Mutating an antibody Fv against dynein light chain roadblock

The target, dynein light chain roadblock: MTPVEETLKRIQSHKGVIGTMVVNAEGIPIRTTLDNSTTVQYAGLLHHLTMKAKSTVRDIDPQNDLTFLRIRSKKHEIMVAPDKEYLLIVIQNPCE

The starting antibody Fv: VH: EVTLKESGPALVKPTQTLTLTCTFSGFSASDFDFAAGWIRQPPGKALEWLANIYYTDKKYYNPSLKNRLTISKDTSKNQVVLTMTNMDPVDTATYYCARVEVLALDVWGQGTMVTVSS VL: DIQMTQSPSSLSASVGDRVTITCLASEDIGYYVAWYQQKPGKAPKLLIYAAHKLHSGVPSRFSGSGSGTDYTLTISSLQPEDFATYYCQQTYTDPLTFGGGTKVEIK

Co-folded model of the target and the binder:
Amino acid sequence: MTPVEETLKRIQSHKGVIGTMVVNAEGIPIRTTLDNSTTVQYAGLLHHLTMKAKSTVRDIDPQNDLTFLRIRSKKHEIMVAPDKEYLLIVIQNPCE
Amino acid sequence: EVTLKESGPALVKPTQTLTLTCTFSGFSASDFDFAAGWIRQPPGKALEWLANIYYTDKKYYNPSLKNRLTISKDTSKNQVVLTMTNMDPVDTATYYCARVEVLALDVWGQGTMVTVSS
Amino acid sequence: DIQMTQSPSSLSASVGDRVTITCLASEDIGYYVAWYQQKPGKAPKLLIYAAHKLHSGVPSRFSGSGSGTDYTLTISSLQPEDFATYYCQQTYTDPLTFGGGTKVEIK
Repeated sequence: MTPVEETLKRIQSHKGVIGTMVVNAEGIPIRTTLDNSTTVQYAGLLHHLTMKAKSTVRDIDPQNDLTFLRIRSKKHEIMVAPDKEYLLIVIQNPCE
Repeated sequence: EVTLKESGPALVKPTQTLTLTCTFSGFSASDFDFAAGWIRQPPGKALEWLANIYYTDKKYYNPSLKNRLTISKDTSKNQVVLTMTNMDPVDTATYYCARVEVLALDVWGQGTMVTVSS
Repeated sequence: DIQMTQSPSSLSASVGDRVTITCLASEDIGYYVAWYQQKPGKAPKLLIYAAHKLHSGVPSRFSGSGSGTDYTLTISSLQPEDFATYYCQQTYTDPLTFGGGTKVEIK
């Protein structure tokens, strides 16, 4: 089992986590605990949003880098952590 | 090495229910990225997707066959089971199971031929 | 549902020819397309995923390209073992629909 698979297993076991996925630099999901339809939708939208967030952080301060993006909505909290060329995405209940 | 193998009856009478079992080796129905699916191919015809099942037990079915199909998994036996009701001669086909990766069906079983006739 | 229209339905070509098979999606599917090779009496085998990425062990004469709704599989120099039927599949959303197939015959 790869280090990525161990990380997904650990995160998915936390209370309130609905799903996890890993997305590559092209925005393509390479690992997921979710179905294809949900994974493809989330990967595309969140990859695009994260690239804009990275650009925003760099435009405000060129010495800075995005390390974490958190999106809280009525039904979910979505967390995106860039890790080298990958994005780790976690969808969870907002109370967690 | 990842392998999948289909098992079930070779001959089914019209109106009967078909039950097919897919047994995996080299990966587990308890893996967090587990997904598997069923595809069929009538003789001389194109591939037709039937159903997928995911780690979360979420299930998707071919809409034209939705009311006839049931997919389930048995993690203790490392199996996925497809049930198809009210079989008809037009359902004569080779039935495959495959591992579903997010971008493709990367490993397929050898297939099992099911003939539906009186 | 997303329709995958594959063309041609069959073709004949000589060893060494460049062969191109086209798959047209009814809507933008990103590059969520897989290509499979199926020889008679055998299960399909994955060739290409994510529209252009070569599956492990697949000869480099196979390549995939395209975007949006238009996708192609290319065999740069057809070999005798490439006699088969080829299928595209969209992996963008369930139901994961297949194209109608292209039978490639060697002259």

Numbering runs sequentially along each chain. Antibody residues are marked heavy or light, and unmarked residues are the target's. The site centers on the stretch from E26 to V40, which includes nonpolar I28, P29 and I30, charged R31 and D35, and polar T33, N36 and S37. A helix carrying L8, K9 and Q12 lies alongside. Every structure and binding effect here is computed, not measured.

Each step mutates the parent sequence, meaning the best design so far, and its mutations are dropped unless they improve on it.

Step 1. Heavy Y55 grazes T33, heavy L103 rests on I28, and light D94 hydrogen-bonds to S37 near D35. What follows from Y to W at heavy position 55, L to I at heavy 103 and D to N at light 94?

Result: Computed binding goes down sharply. No reliable pose emerges, so contacts cannot identify the cause.

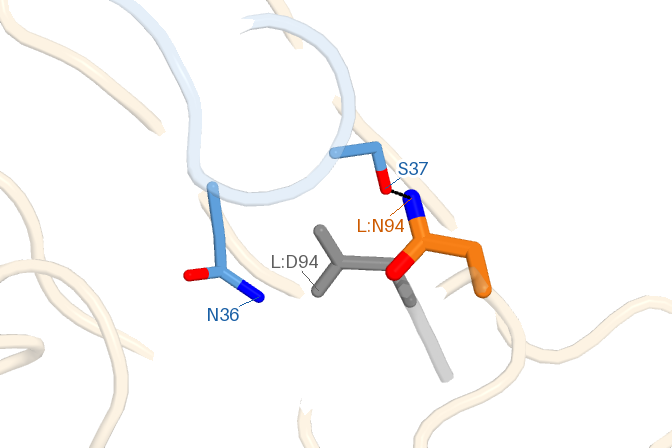
Light D to N at position 94 near N36 and S37, with the old side chain gray, the new orange and the target blue. These views use one predicted model apiece and draw its polar contacts as dashes; only those that persist from model to model count as bonds in the text.

Step 2. Heavy V100 and E101 skim N36, while heavy L103 meets I28. What about V to Q at heavy position 100, E to D at heavy 101 and L to G at heavy 103?

Result: The calculation strongly disfavors the set and leaves the pose uncertain. Glycine may loosen this loop, CDR-H3, but its effect is not isolated.

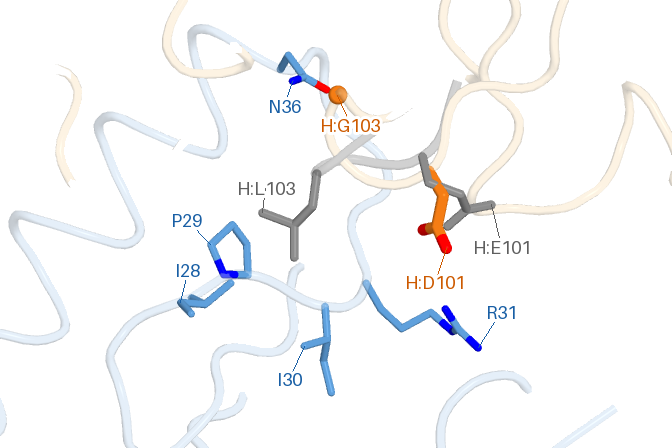
Heavy L to G at 103 and E to D at 101, overlaid on the parent's pose near I28, R31 and N36.

Step 3. Heavy E101 brushes N36, light Y32 covers P29 and V40, and light Y92 also meets V40. How do E to T at heavy position 101, Y to W at light 32 and Y to L at light 92 fare?

Result: They are computed to be unfavorable. Both light residues keep their packing, and light L92 adds a backbone hydrogen bond with S37. However, heavy V102 loses I30 and T32, which may outweigh that gain.

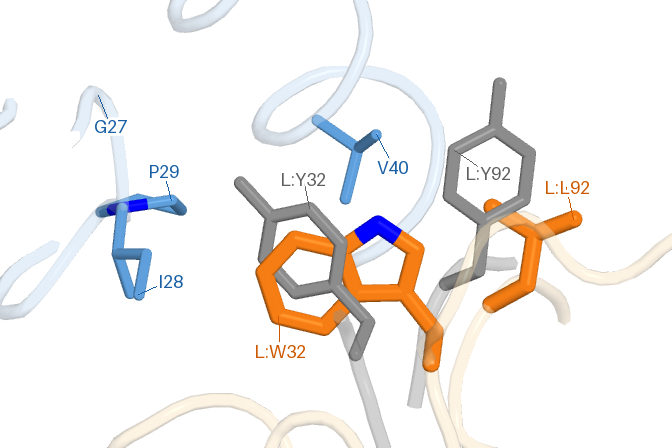
Light Y to W at 32 and Y to L at 92, near P29 and V40.

Step 4. Heavy T56 just reaches T33, and light D94 bonds to S37 beside acidic D35. What happens with T to N at heavy position 56 and D to N at light 94?

Result: The pair is predicted to be beneficial and enters the parent sequence. Light N94 keeps the backbone bond to S37, and heavy N56 grazes I18. Heavy L103 gains N36 and T39 as heavy V102 loses P29 and I30. Removing a negative charge beside D35 plausibly eases repulsion, though neither mutation is tested alone.

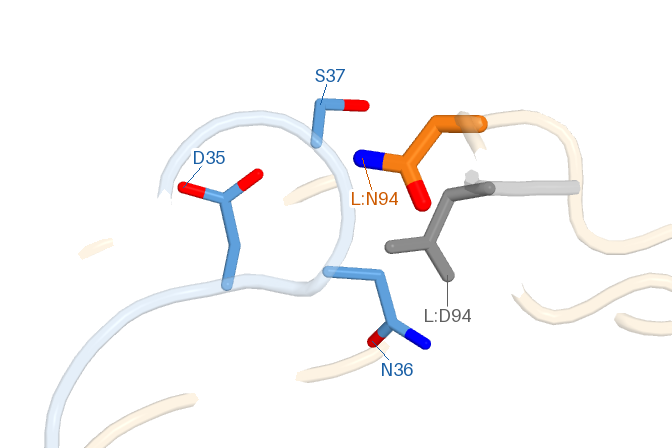
Light D to N at 94, beside D35, N36 and S37.

Step 5. Heavy Y54 lies against L34 and D35 and bonds to N36, light Y32 covers P29 and V40, and light N94 bonds to S37. What comes of Y to G at heavy position 54, Y to F at light 32 and N to D at light 94?

Result: This is predicted to be strongly deleterious, with no dependable pose. Losing a packed ring and restoring the charge near D35 could both contribute.

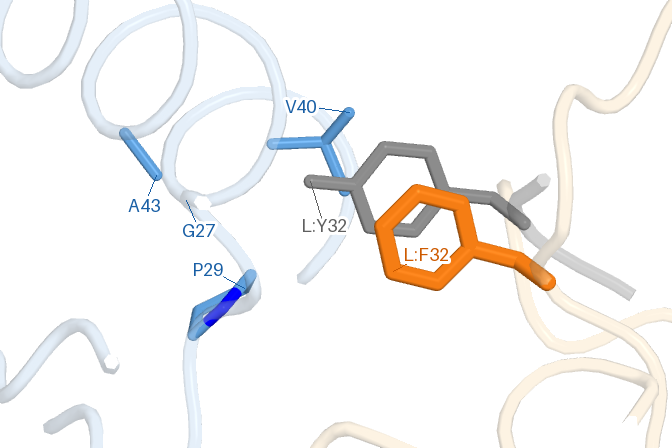
Light Y to F at 32, near P29 and V40.

Step 6. Heavy F32 contacts L8, K9, Q12 and T33. Heavy Y55 meets Q12 and T33, hydrogen-bonding to Q12 and the I18 backbone, while light H52 skims E26 and I28. What do F to Y at heavy position 32, Y to F at heavy 55 and H to S at light 52 do?

Result: Computed binding goes up, and all three are carried forward. Heavy Y32 keeps its packing and adds a hydrogen bond to R31, a possible source of the gain. Heavy F55 retains packing without the hydrogen bonds, and light S52 makes no lasting contact.

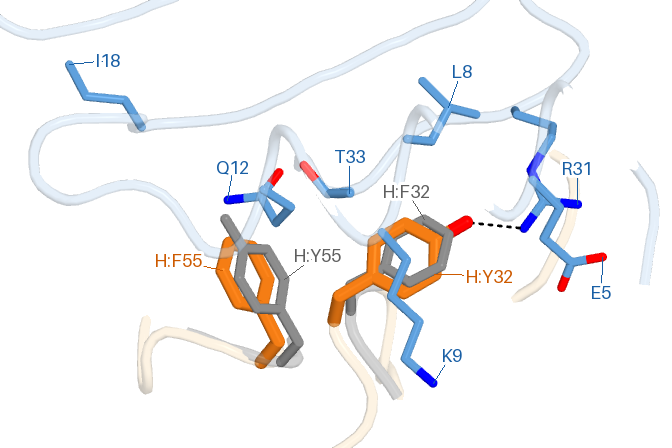
Heavy F to Y at 32 and Y to F at 55, near Q12, R31 and T33.

Step 7. Heavy Y32 spans the helix, R31 and T33, heavy Y60 bonds to D35, and light T91 makes a backbone bond to N36. How about Y to H at heavy position 32, Y to L at heavy 60 and T to R at light 91?

Result: The trio is strongly disfavored by the calculation. Light R91 keeps its bond, but heavy H32 holds only Q12, heavy L60 scarcely reaches D35, and heavy F55 loses its packing. Thinner aromatic contact is a likely cause.

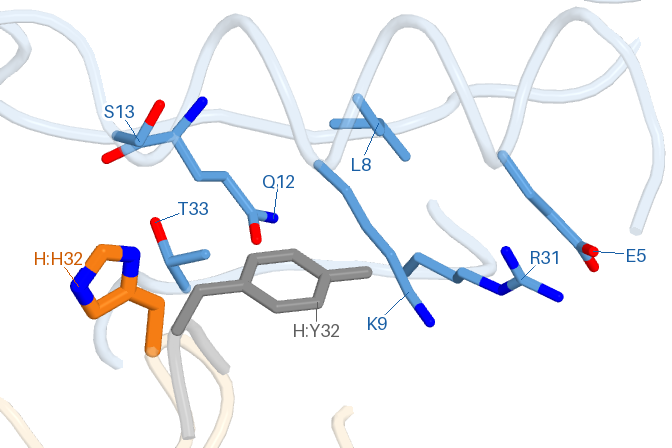
Heavy Y to H at 32, near L8, K9 and Q12.

Step 8. Heavy Y54 contacts L34, D35 and N36, heavy L103 sits on N36 and T39, and light Y32 covers P29 and V40. What follows from Y to Q at heavy position 54, L to Q at heavy 103 and Y to W at light 32?

Result: Computed binding falls steeply, and the antibody cannot be placed reliably. Flexible, polar glutamines may substitute poorly for packed side chains.

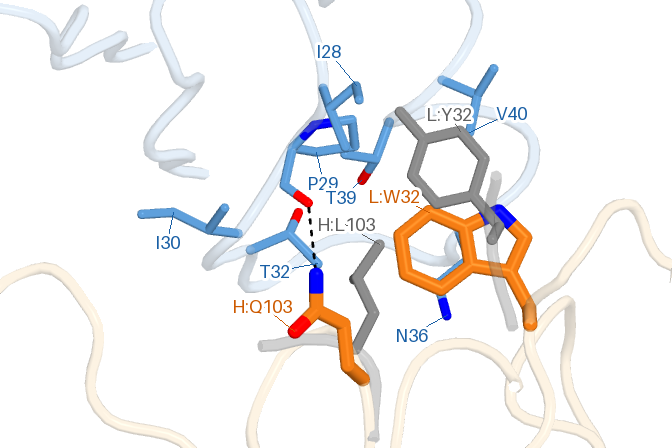
Heavy L to Q at 103 and light Y to W at 32, near P29, N36 and T39.

Step 9. Heavy F55 leans on Q12 and T33, while light S52 has no stable partner. What happens with F to W at heavy position 55 and S to K at light 52?

Result: The pair is predicted to be neutral, so the parent sequence stays. Heavy W55 adds I18 and a hydrogen bond to the T33 backbone, and light K52 brushes E26. These extra contacts leave the tie unexplained.

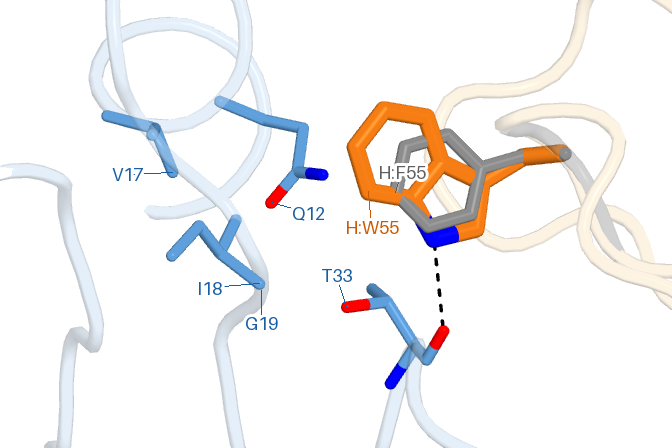
Heavy F to W at 55, near Q12, I18 and T33.

Step 10. Heavy Y32 lies along the helix and bonds to R31, heavy L103 meets N36 and T39, and light L96 touches N36. How do Y to W at heavy position 32, L to I at heavy 103 and L to V at light 96 fare?

Result: They are computed to be highly unfavorable. Heavy W32 loses K9, Q12 and the R31 bond, while heavy I103 and light V96 hardly reach N36. Side chains that branch near the backbone may fit there less well than leucine.

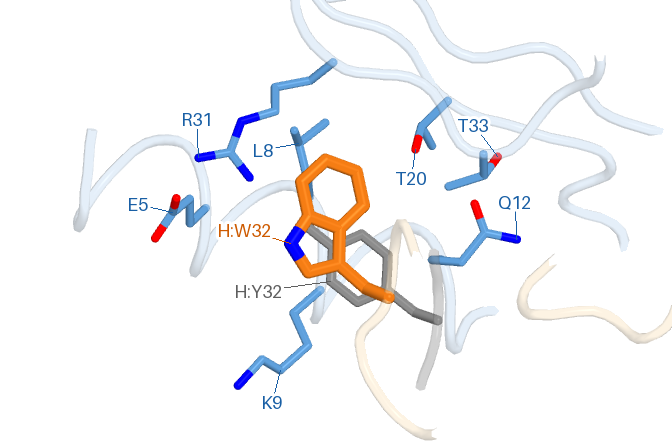
Heavy Y to W at 32, near L8, R31 and T33.

Step 11. Heavy Y32 hydrogen-bonds to R31, and heavy D33 forms a salt bridge with it. What about Y to F at heavy position 32 and D to S at heavy 33?

Result: Computed binding goes down. Heavy F32 now contacts Q12, V17 and T33, and heavy S33 only grazes T33. Losing both polar links to R31 probably matters.

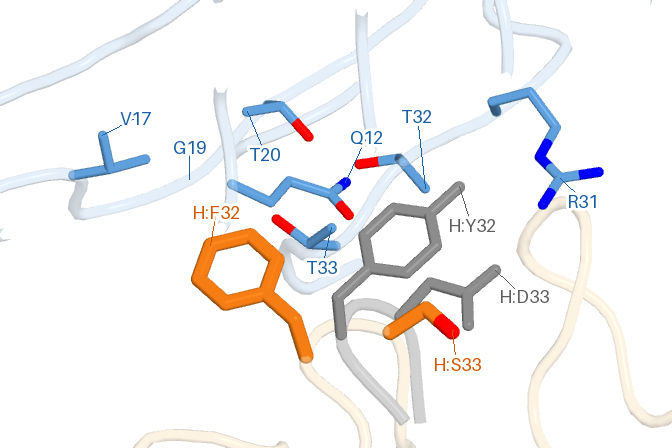
Heavy Y to F at 32 and D to S at 33, near Q12, R31 and T33.

Step 12. Heavy N56 skims I18, heavy Y60 bonds to D35, and light T93 bonds to S37. What comes of N to H at heavy position 56, Y to R at heavy 60 and T to D at light 93?

Result: The set is predicted to be deleterious, although heavy H56 bonds to Q12 and heavy R60 forms a salt bridge with D35. Light positions 93 and 94 both lose their S37 bonds, which may cost more.

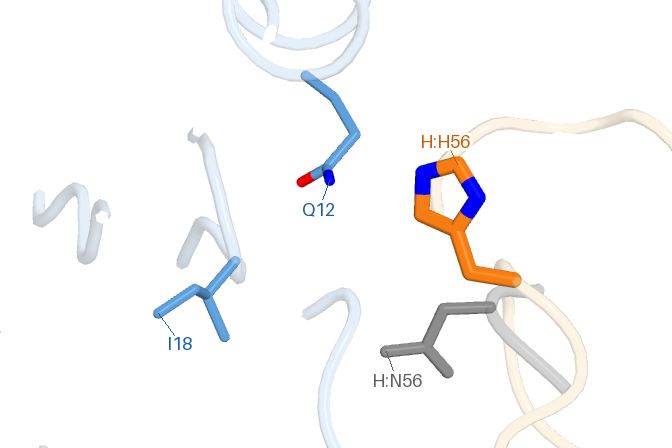
Heavy N to H at 56, near Q12 and I18.

Step 13. Heavy F55 rests on Q12 and T33, heavy Y60 bonds to D35, and heavy E101 has no persistent contact. What do F to W at heavy position 55, Y to H at heavy 60 and E to D at heavy 101 do?

Result: The calculation favors them, and they join the parent sequence. Heavy W55 again adds I18 and the T33 backbone bond, heavy H60 rests against D35, and heavy D101 stays unengaged. Heavy Y32 gains a backbone bond to Q12, and heavy V102 regains I30. Since the same tryptophan is part of step 9's neutral pair, its companions here may contribute.

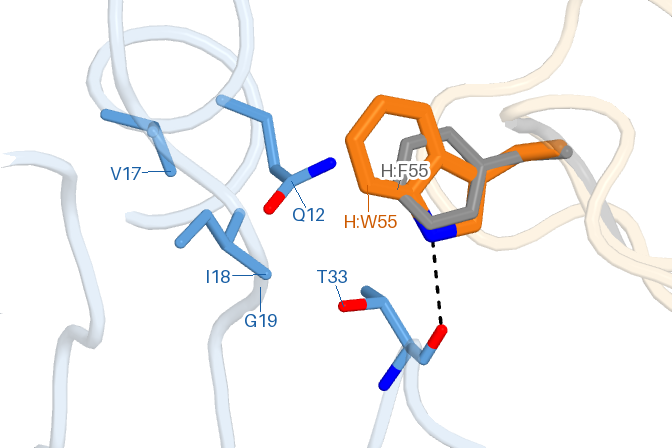
Heavy F to W at 55, beside Q12, I18 and T33.

Step 14. Heavy W55 contacts Q12, I18 and T33, heavy H60 meets D35, and light Y92 meets V40. How about W to L at heavy position 55, H to R at heavy 60 and Y to F at light 92?

Result: This is computed to be unfavorable. Light F92 keeps V40 and heavy R60 pairs with D35, but heavy L55 gives up I18 and the T33 bond. Leucine's smaller, wholly nonpolar side chain may be part of the reason.

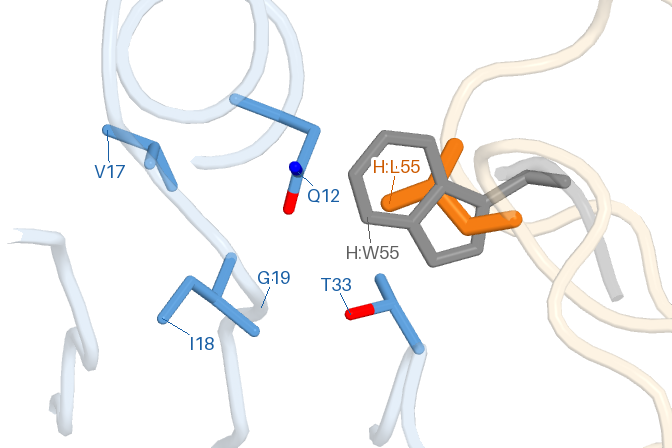
Heavy W to L at 55, near Q12, I18 and T33.

Step 15. Heavy Y54 lies on L34 and D35, heavy D101 has no steady partner, and heavy V102 touches I30. What follows from Y to F at heavy position 54, D to E at heavy 101 and V to T at heavy 102?

Result: Computed binding drops greatly. Yet heavy F54 keeps its packing, heavy E101 forms a salt bridge with R31, and heavy T102 bonds to the I30 backbone. Heavy Y32 loses its Q12 backbone bond, but the contacts do not explain so large a fall.

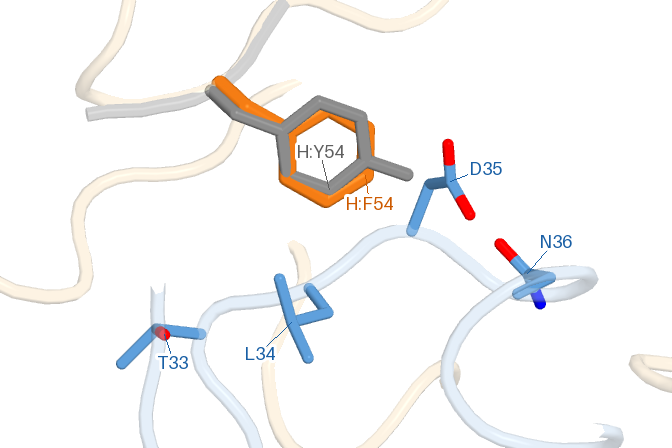
Heavy Y to F at 54, near L34, D35 and N36.

Step 16. Heavy Y32 covers the helix and T33, light T91 bonds to N36, and light Y92 meets V40. What happens with Y to D at heavy position 32, T to S at light 91 and Y to Q at light 92?

Result: The mutations are predicted to be severely deleterious, leaving no trustworthy pose. Trading two rings for smaller polar groups probably removes needed packing.

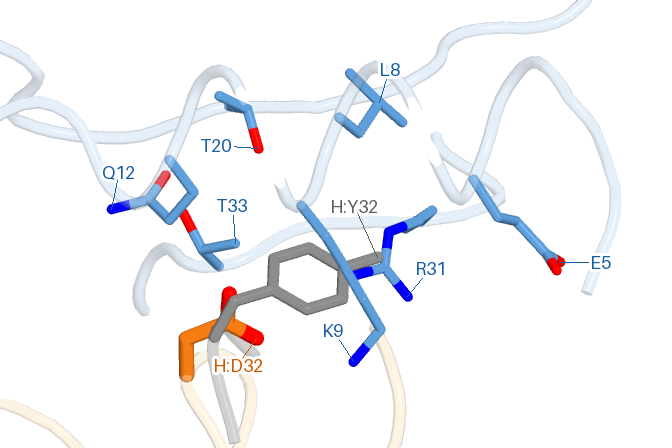
Heavy Y to D at 32, near E5, L8, K9 and Q12.

The best design comes from step 13: VH: EVTLKESGPALVKPTQTLTLTCTFSGFSASDYDFAAGWIRQPPGKALEWLANIYWNDKKHYNPSLKNRLTISKDTSKNQVVLTMTNMDPVDTATYYCARVDVLALDVWGQGTMVTVSS VL: DIQMTQSPSSLSASVGDRVTITCLASEDIGYYVAWYQQKPGKAPKLLIYAASKLHSGVPSRFSGSGSGTDYTLTISSLQPEDFATYYCQQTYTNPLTFGGGTKVEIK

It carries heavy Y32, W55, N56, H60 and D101, with light S52 and N94. Its predicted binding is far better than the starting design's, and its interface is modelled with confidence.

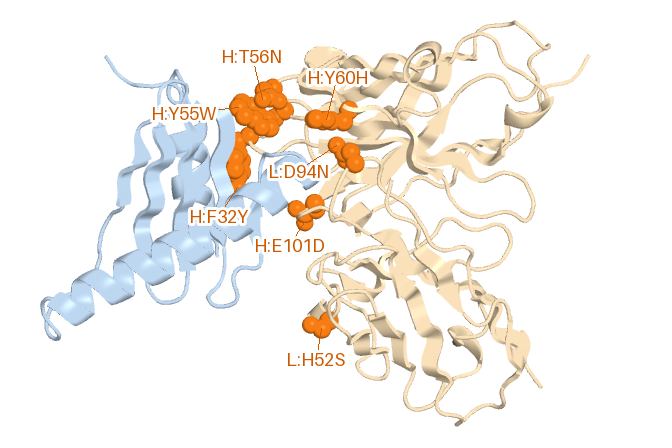
The final complex, with the target pale blue, the antibody pale orange and mutated side chains as orange spheres.

The predictions favor aromatic packing: heavy Y32 across L8, K9, Q12 and T33, heavy Y54 on L34 and D35, a large ring at heavy 55, and light Y32 and Y92 around V40. They also favor nonpolar heavy V102 on I30 and leucines at heavy 103 and light 96 around N36. The preferred polar partners are heavy D33 for R31, light K53 for E26, light T91 for N36, and uncharged light T93 and N94 for S37.

Because the mutations come in groups, these preferences are inferences. The predictions argue against acids at light 93 or 94, against replacing the packed rings with small or flexible side chains, and against disturbing heavy L103. An added salt bridge is no guarantee either, since both variants with arginine at heavy 60 are computed to be unfavorable.